# Fitting a nanobody to the helix and strand edge of CopZ

A binder at this site on the copper chaperone CopZ from Chryseolinea has to cover hydrophobic side chains while satisfying the polar groups around them. The site combines a helical face carrying a lysine, a strand with available backbone groups, and an acidic loop. Structures and outcomes here all come from prediction, with no assay behind them.

The CopZ sequence, possibly one domain of the protein: MRNTAYGISNNLENHPMKGTYMNEISPDIHVFKTNIGFAHDVKKISPILGEESRIKKWSVDVEDVDNVLRVEAHRIEPTEIISLITQCGYSCEELTD

The starting nanobody: QVQLVESGGGVVQPGRSLRLSCAASGSTSSIIEMGWYRQAPGKQRELVASINVKDGSTNYADSVKGRFTISRDNSKNTMYLQMNSLKPEDTAVYYCYALARLRGPGGSPFITLYWGQGTQVTVSS

This is the structural model for those sequences.
């Protein structure tokens, strides 16, 4: 798996693809509307997200009117991510589609 | 995008010193702040010290003020934490972090934070 970006790279990578290897494929992408609008807000959520081993990457679009939080993760439900963010004192709701 | 490698941890007696290093590589021009968090067993990660990449300003947790000094060598993309007068309560895994402002496709800015893998500091007699 690999394949076109074979042997990659940066952070997702050295992984294969067959049935039992499905856990080695790309993580799920979850997106949320939030009020995380400034660098200090990002620093406040970072330890909580960093302690969650199922979360692989995340980022916040600070210029978006919705301050979209994007989370790449394995086997974590959006409601769990919402709970982590709201426990830090921020609003968080899933952007579905 | 940014990789961070910590070094310098170890076991020391109370009152001694250690110096931690954090080397950054990858998209290092995106970094706007670097610093250290620590995590003792059973506790959440807490901010220890930070340094602003542009103006060099620093910030410290009250528990380490006067004992710890953060600094940075721009030519090596390396940040340091000098830890003096170490106490048993400083025992923790120390994590280097880098706060980054990046642009995605179409120029949309986003902020994220990268972590190192951590280095253990143990202060015991």
């Amino acid at each position: 798996m690999r394949n076109t970006a074979y042997g990659i790279s940066n952070n997702l990578e050295n992984h294969p693809m067959k049935g039992t290897y499905m856990n080695e494929i790309s993580p799920d992408i979850h997106v949320f509307k939030t009020n995380i609008g400034f660098a200090h807000d990002v620093k406040k959520i970072s330890p909580i997200l960093g302690e969650e081993s199922r979360i692989k990457k995340w980022s916040v679009d600070v210029e978006d009117v919705d301050n979209v939080l994007r989370v790449e993760a394995h086997r974590i439900e959006p409601t769990e991510i919402i709970s982590l963010i709201t426990q830090c004192g921020y609003s968080c709701e899933e952007l579905t589609d | 995008q940014v990789q961070l490698v910590e070094s310098g941890g170890g076991v020391v007696q109370p009152g001694r010193s250690l110096r931690l290093s954090c080397a950054a590589s990858g998209s290092t021009s995106s970094i706007i702040e670097m610093g250290w968090y620590r995590q003792a067993p059973g506790k959440q990660r807490e901010l220890v010290a930070s340094i602003n990449v542009k103006d060099g300003s620093t910030n410290y947790a009250d528990s380490v003020k006067g004992r710890f000094t953060i600094s940075r060598d721009n030519s090596k993309n390396t940040m340091y934490l000098q830890m003096n007068s170490l106490k048993p309560e400083d025992t923790a895994v120390y994590y280097c972090y880098a706060l980054a402002r990046l642009r995605g496709p179409g120029g949309s800015p986003f902020i994220t934070l990268y972590w190192g893998q951590g280095t253990q500091v143990t202060v015991s007699s």

Numbering runs sequentially along each chain rather than following an antibody scheme. At the start, the nanobody's CDR3 loop runs beside target Trp58 to Glu63, while its framework meets the helical face near target Pro47 and Glu51. All mutations are in the nanobody.

## CDR3 along the strand edge

Round 1 changes isoleucine 111 to leucine, and the design comes out ahead in the prediction. Both residues pack against target Ala39, Val42 and Val62 and hydrogen-bond, backbone to backbone, with target Val60. Elsewhere, binder Arg45 loses a backbone hydrogen bond to target Glu51, and binder Leu99 eases off target Lys43. The contacts do not explain the gain, though leucine's branching may fit this hydrophobic patch better. Leu111 is carried forward.

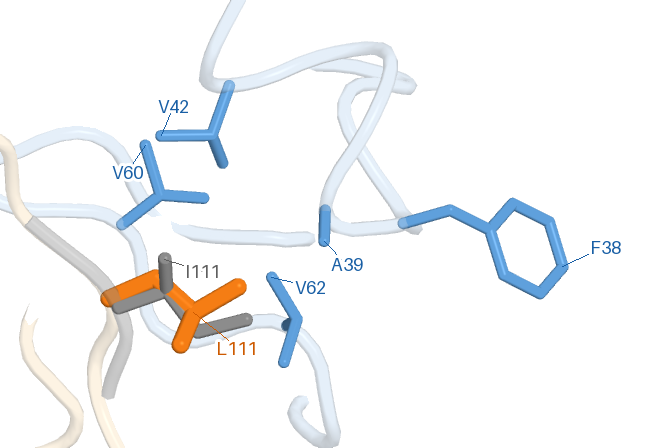
Isoleucine 111 (gray) to leucine (orange), with target Phe38, Ala39, Val42, Val60 and Val62 in blue. These views use one predicted model apiece and draw its polar contacts as dashes; the description keeps to bonds found in a majority of the models.

Round 2, phenylalanine 110 to threonine, gives a better predicted binder. The ring lies against target Ser59 and Asp61, whereas threonine meets Val60 and Asp61. A small polar residue plausibly sits comfortably on this fairly polar surface, and the design becomes the current lead.

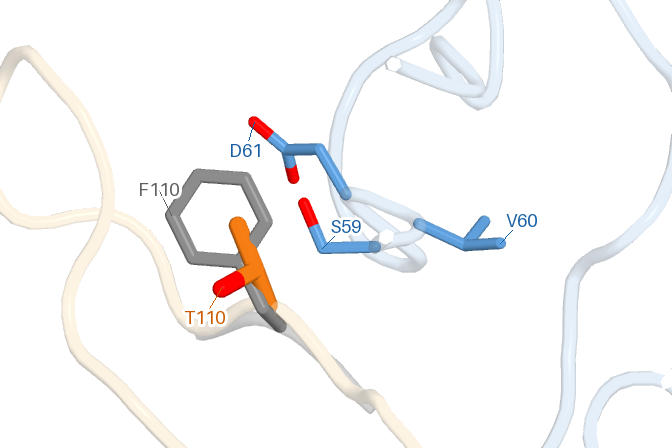
Phenylalanine 110 to threonine beside target Ser59, Val60 and Asp61.

Round 3 combines leucine 111 to tyrosine, threonine 112 to valine and leucine 113 to arginine, for a large predicted loss. The complex can no longer be modelled with confidence. In the current lead, Thr112 hydrogen-bonds to the backbone of target Trp58 and rests on Ser59, while Leu113 packs against target Lys43, Ser46 and Trp58. Added bulk at 111, a missing hydroxyl at 112 or a positive charge near the lysine could each be responsible.

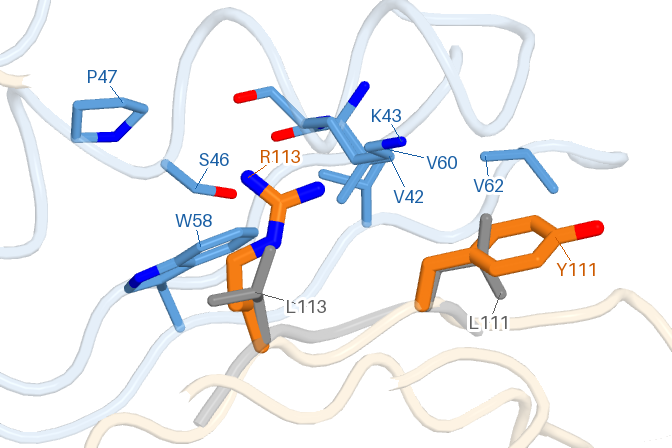
Leucine 111 to tyrosine and leucine 113 to arginine, laid onto the earlier pose near target Val42, Lys43, Trp58 and Val62.

In round 4, leucine 99 to isoleucine, serine 108 to tyrosine and leucine 111 to alanine together fall far behind in the prediction. No reliable placement emerges. In the current lead, Leu99 only grazes the target helix, Ser108 hydrogen-bonds to target Asp61, and Leu111 covers the hydrophobic patch. This round cannot separate their effects.

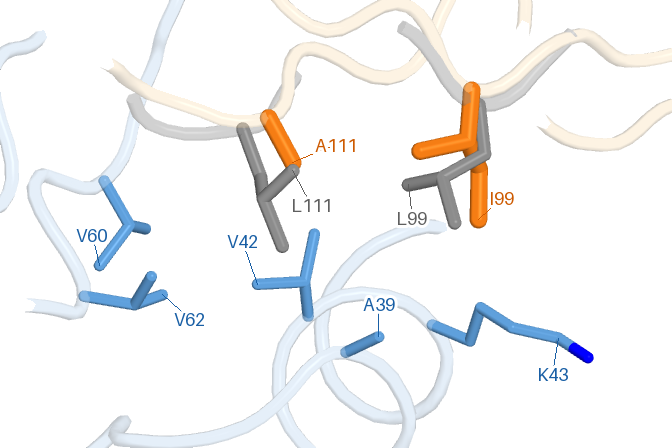
Leucine 111 to alanine and leucine 99 to isoleucine, overlaid on the earlier pose with target Ala39, Val42, Lys43 and Val62.

With leucine 113 to threonine in round 5, the modelled interaction gets much weaker. The docking becomes uncertain, perhaps because the shorter, more polar threonine cannot replace leucine's packing against target Lys43, Ser46 and Trp58.

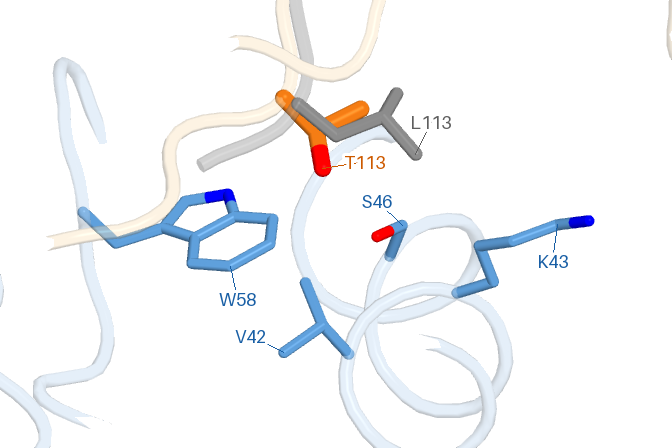
Leucine 113 to threonine, placed on the earlier pose among target Val42, Lys43, Ser46 and Trp58.

Round 6 takes serine 108 to threonine and yields a far poorer predicted binder, with no dependable pose. Threonine retains a hydroxyl that could in principle bond to target Asp61, so the size of the loss is surprising. Its extra methyl may crowd the site or alter the loop's conformation.

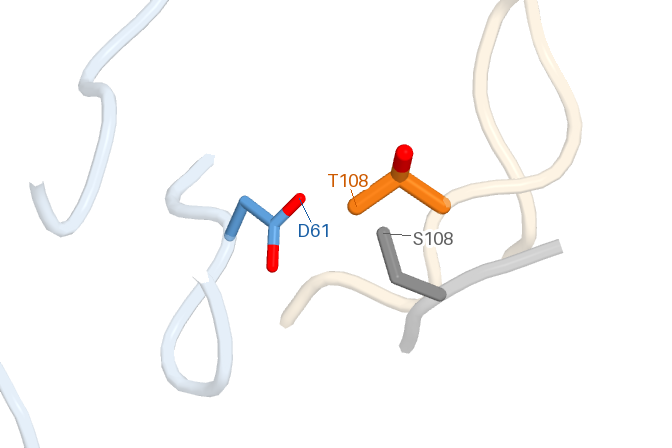
Serine 108 to threonine, overlaid on the earlier pose beside target Asp61.

Leucine 111 to alanine, alone in round 7, brings a large predicted loss and leaves the binding mode unresolved. Alanine still has the backbone groups to pair with target Val60, so the likely deficit is side-chain packing against Ala39, Val42 and Val62. This mutation could account for round 4 by itself.

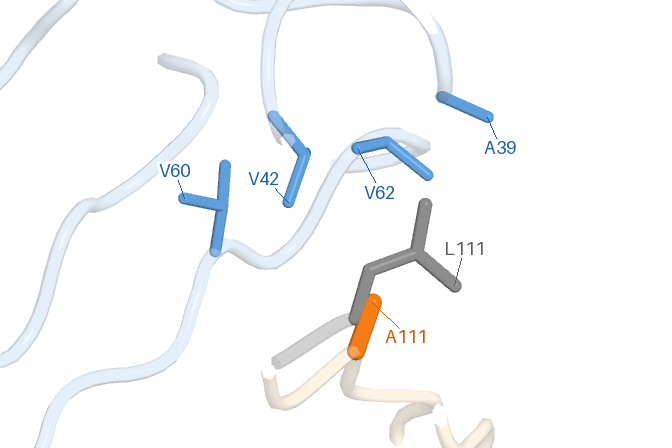
Leucine 111 to alanine on the earlier pose, with target Ala39, Val42, Val60 and Val62.

## The helical face around Lys43

Round 8, tyrosine 97 to alanine at the base of CDR3, comes out far behind in the prediction. Tyrosine only brushes target Lys43, and alanine makes no consistent target contact. Binder Tyr37 also loses its hydrogen bond to the backbone of that lysine. The ring may matter mainly as a support for neighboring binder residues.

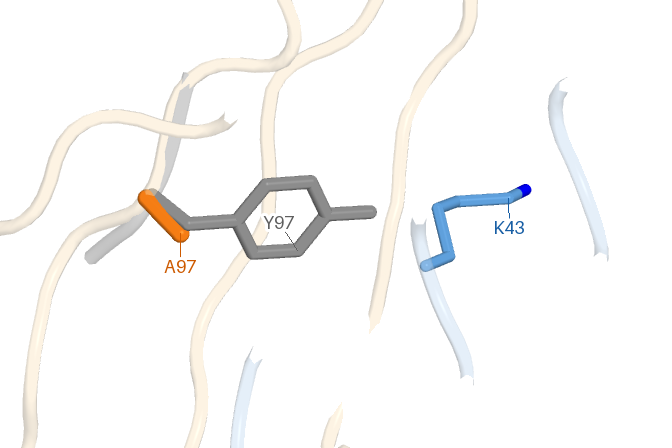
Tyrosine 97 to alanine near target Lys43.

Round 9 changes leucine 113 to tryptophan, and the modelled interaction weakens sharply. No trustworthy pose is found. The space that leucine occupies between target Lys43, Ser46 and Trp58 may be too tight for an indole ring.

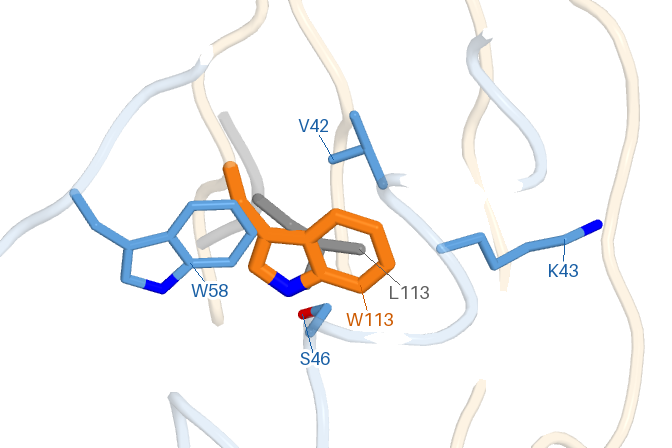
Leucine 113 to tryptophan, with target Val42, Lys43, Ser46 and Trp58.

In round 10, glutamate 33 to tryptophan in CDR1 makes a much poorer predicted binder, whose position is uncertain. Glutamate packs against target Lys43 and forms a salt bridge with it. Tryptophan offers surface but no countercharge, which suggests that the ion pair matters, although its bulk could also interfere.

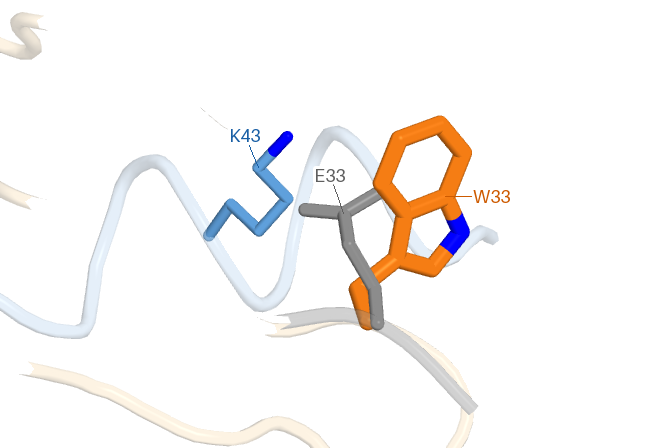
Glutamate 33 to tryptophan, laid onto the earlier pose next to target Lys43.

Serine 50 to valine in CDR2, round 11, is a large predicted loss with no convincing placement. Serine's marginal contact with target Lys43 explains little. A branched, nonpolar group may be awkward so close to the lysine's charge.

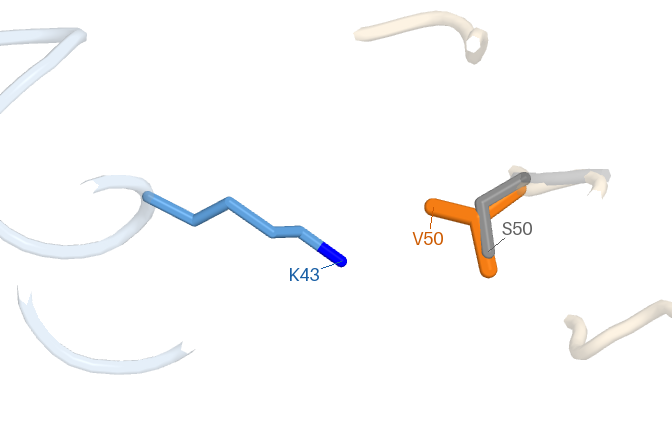
Serine 50 to valine, overlaid on the earlier pose near target Lys43.

Round 12 changes leucine 113 to phenylalanine and lands far behind in the prediction. The ring reaches the same target residues as leucine, Lys43, Ser46 and Trp58. However, neighboring binder Thr112 loses both its hydrogen bond to the Trp58 backbone and its packing on Ser59. The larger side chain seems to be accommodated by displacing CDR3 from the strand.

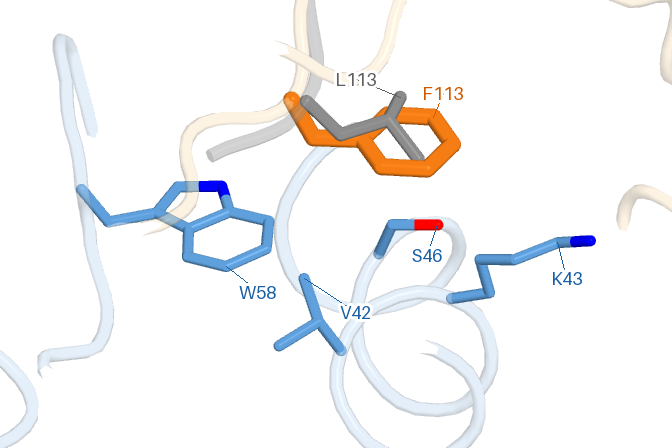
Leucine 113 to phenylalanine among target Val42, Lys43, Ser46 and Trp58.

With tyrosine 97 to valine in round 13, the modelled interaction becomes much weaker and the pose unreliable. Tyrosine's light touch on target Lys43 hardly accounts for this. Together with the alanine result, it suggests a supporting role that smaller aliphatic residues cannot fill.

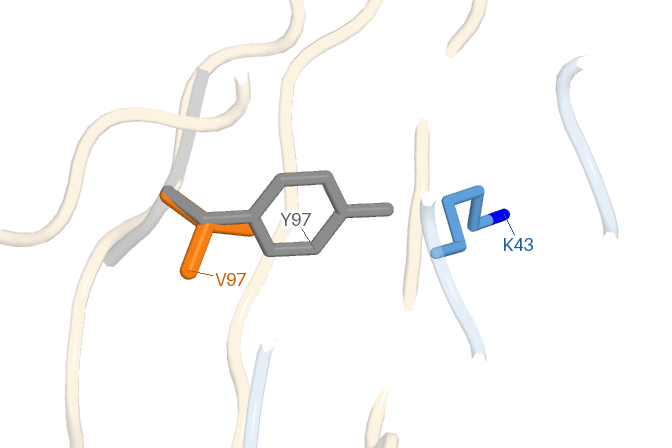
Tyrosine 97 to valine, placed on the earlier pose near target Lys43.

## CDR3 between the helix and the acidic loop

Round 14, threonine 110 to lysine, produces a far poorer predicted binder. Threonine rests against target Val60 and Asp61, while the lysine variant cannot be placed confidently. A positive charge would seem to suit the nearby aspartate, and the contacts leave the loss unexplained.

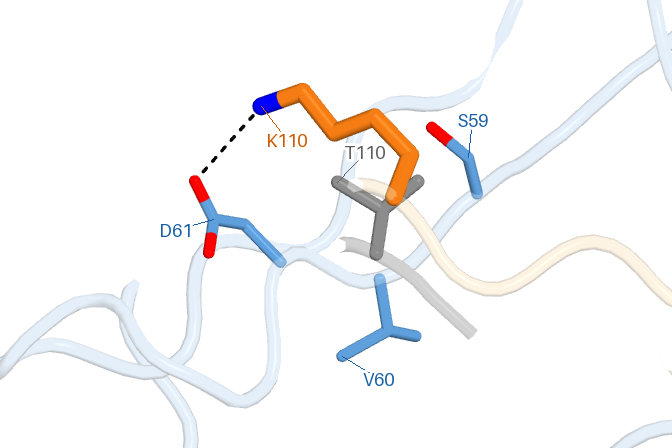
Threonine 110 to lysine beside target Ser59, Val60 and Asp61.

Round 15 changes leucine 99 to phenylalanine, for a predicted gain. Where leucine skims target Ala39, Val42 and Lys43, the ring packs against them, apparently filling spare room. Binder Pro105 picks up contact with target Tyr6, and binder Trp115 with target Gly50. Meanwhile, binder Glu33 and Leu113 stop packing on Lys43, though the salt bridge survives. Binder Tyr37 also loses its hydrogen bond, so that bond alone is unlikely to explain round 8. This design becomes the current lead.

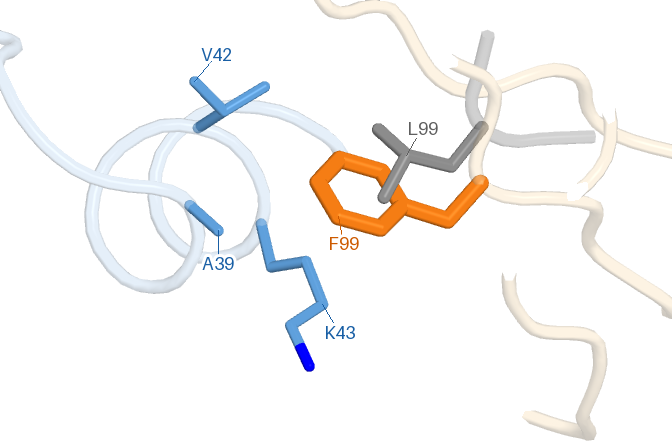
Leucine 99 to phenylalanine against target Ala39, Val42 and Lys43.

Round 16 repeats leucine 113 to threonine, now alongside Phe99, and comes out far behind in the prediction. The binding mode is again undetermined. Leucine's remaining packing on target Ser46 and Trp58 appears to matter even with phenylalanine covering Lys43.

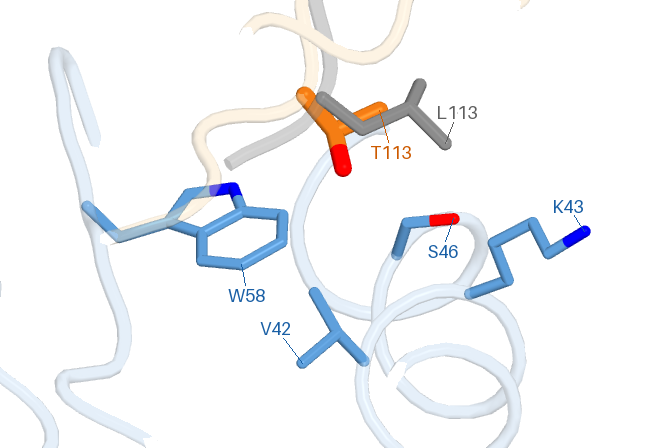
Leucine 113 to threonine, laid onto the earlier pose with target Val42, Lys43, Ser46 and Trp58.

In round 17, serine 30 to glycine, proline 109 to asparagine and threonine 110 to lysine together strengthen the modelled interaction. Position 30, in CDR1, has no regular target contact before or after. Asn109 keeps proline's packing on target Glu63 and adds a backbone hydrogen bond to it. Lys110 lies against target Ser59 and Asp61 rather than Val60 and Asp61, and binder Pro105 leaves target Tyr6.

The mutations are kept together, and none can take sole credit. Lysine alone was a large predicted loss in round 14, so its effect apparently depends on context. Removing the adjacent proline may free the backbone, but Gly30 and Phe99 are also new since then.

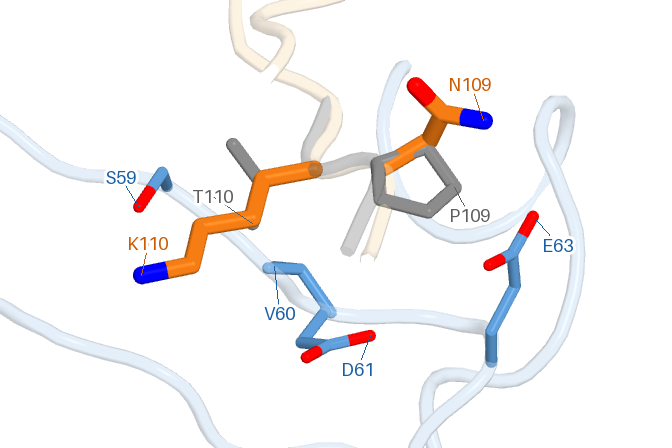
Proline 109 to asparagine and threonine 110 to lysine along target Ser59, Val60, Asp61 and Glu63.

## The whole interface

The round 17 design is the best overall, carrying Gly30, Phe99, Asn109, Lys110 and Leu111. It is a far better predicted binder than the start, with a confidently modelled interface.

Its sequence: QVQLVESGGGVVQPGRSLRLSCAASGSTSGIIEMGWYRQAPGKQRELVASINVKDGSTNYADSVKGRFTISRDNSKNTMYLQMNSLKPEDTAVYYCYAFARLRGPGGSNKLTLYWGQGTQVTVSS

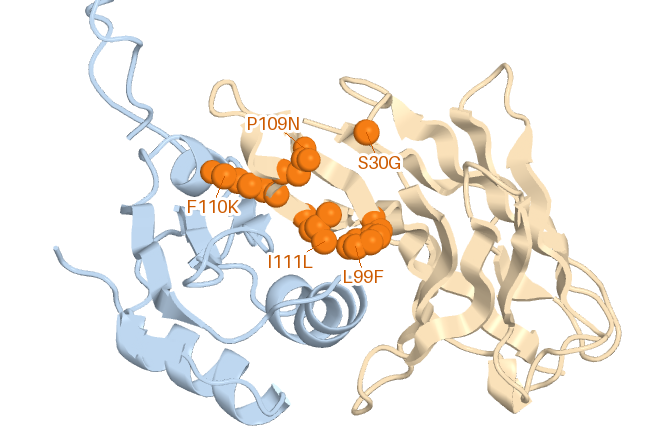
The final complex, with CopZ in pale blue, the nanobody in pale orange and the side chains that differ from the start as orange spheres.

The predictions favor a CDR3 that pairs with the strand edge while covering the adjacent hydrophobic surface. Leucine at 111 suits target Ala39, Val42 and Val62, leucine at 113 suits target Ser46 and Trp58, and phenylalanine at 99 adds packing on the helix. Around them, the favored polar contacts are binder Glu33 to target Lys43, Ser108 to Asp61, and Thr112 to the Trp58 backbone. Binder Tyr37, Arg45 and Trp115 cover the helical face from target Ser46 to Glu51, though their roles go untested.

The predictions argue against shrinking Leu111, making Leu113 smaller or aromatic, enlarging Ser108 or Ser50, or trading Glu33 for a bulky neutral residue. They also favor keeping Tyr97, despite its slight contact. At 110 they prefer threonine to phenylalanine, and support lysine only in the company of Gly30, Phe99 and Asn109.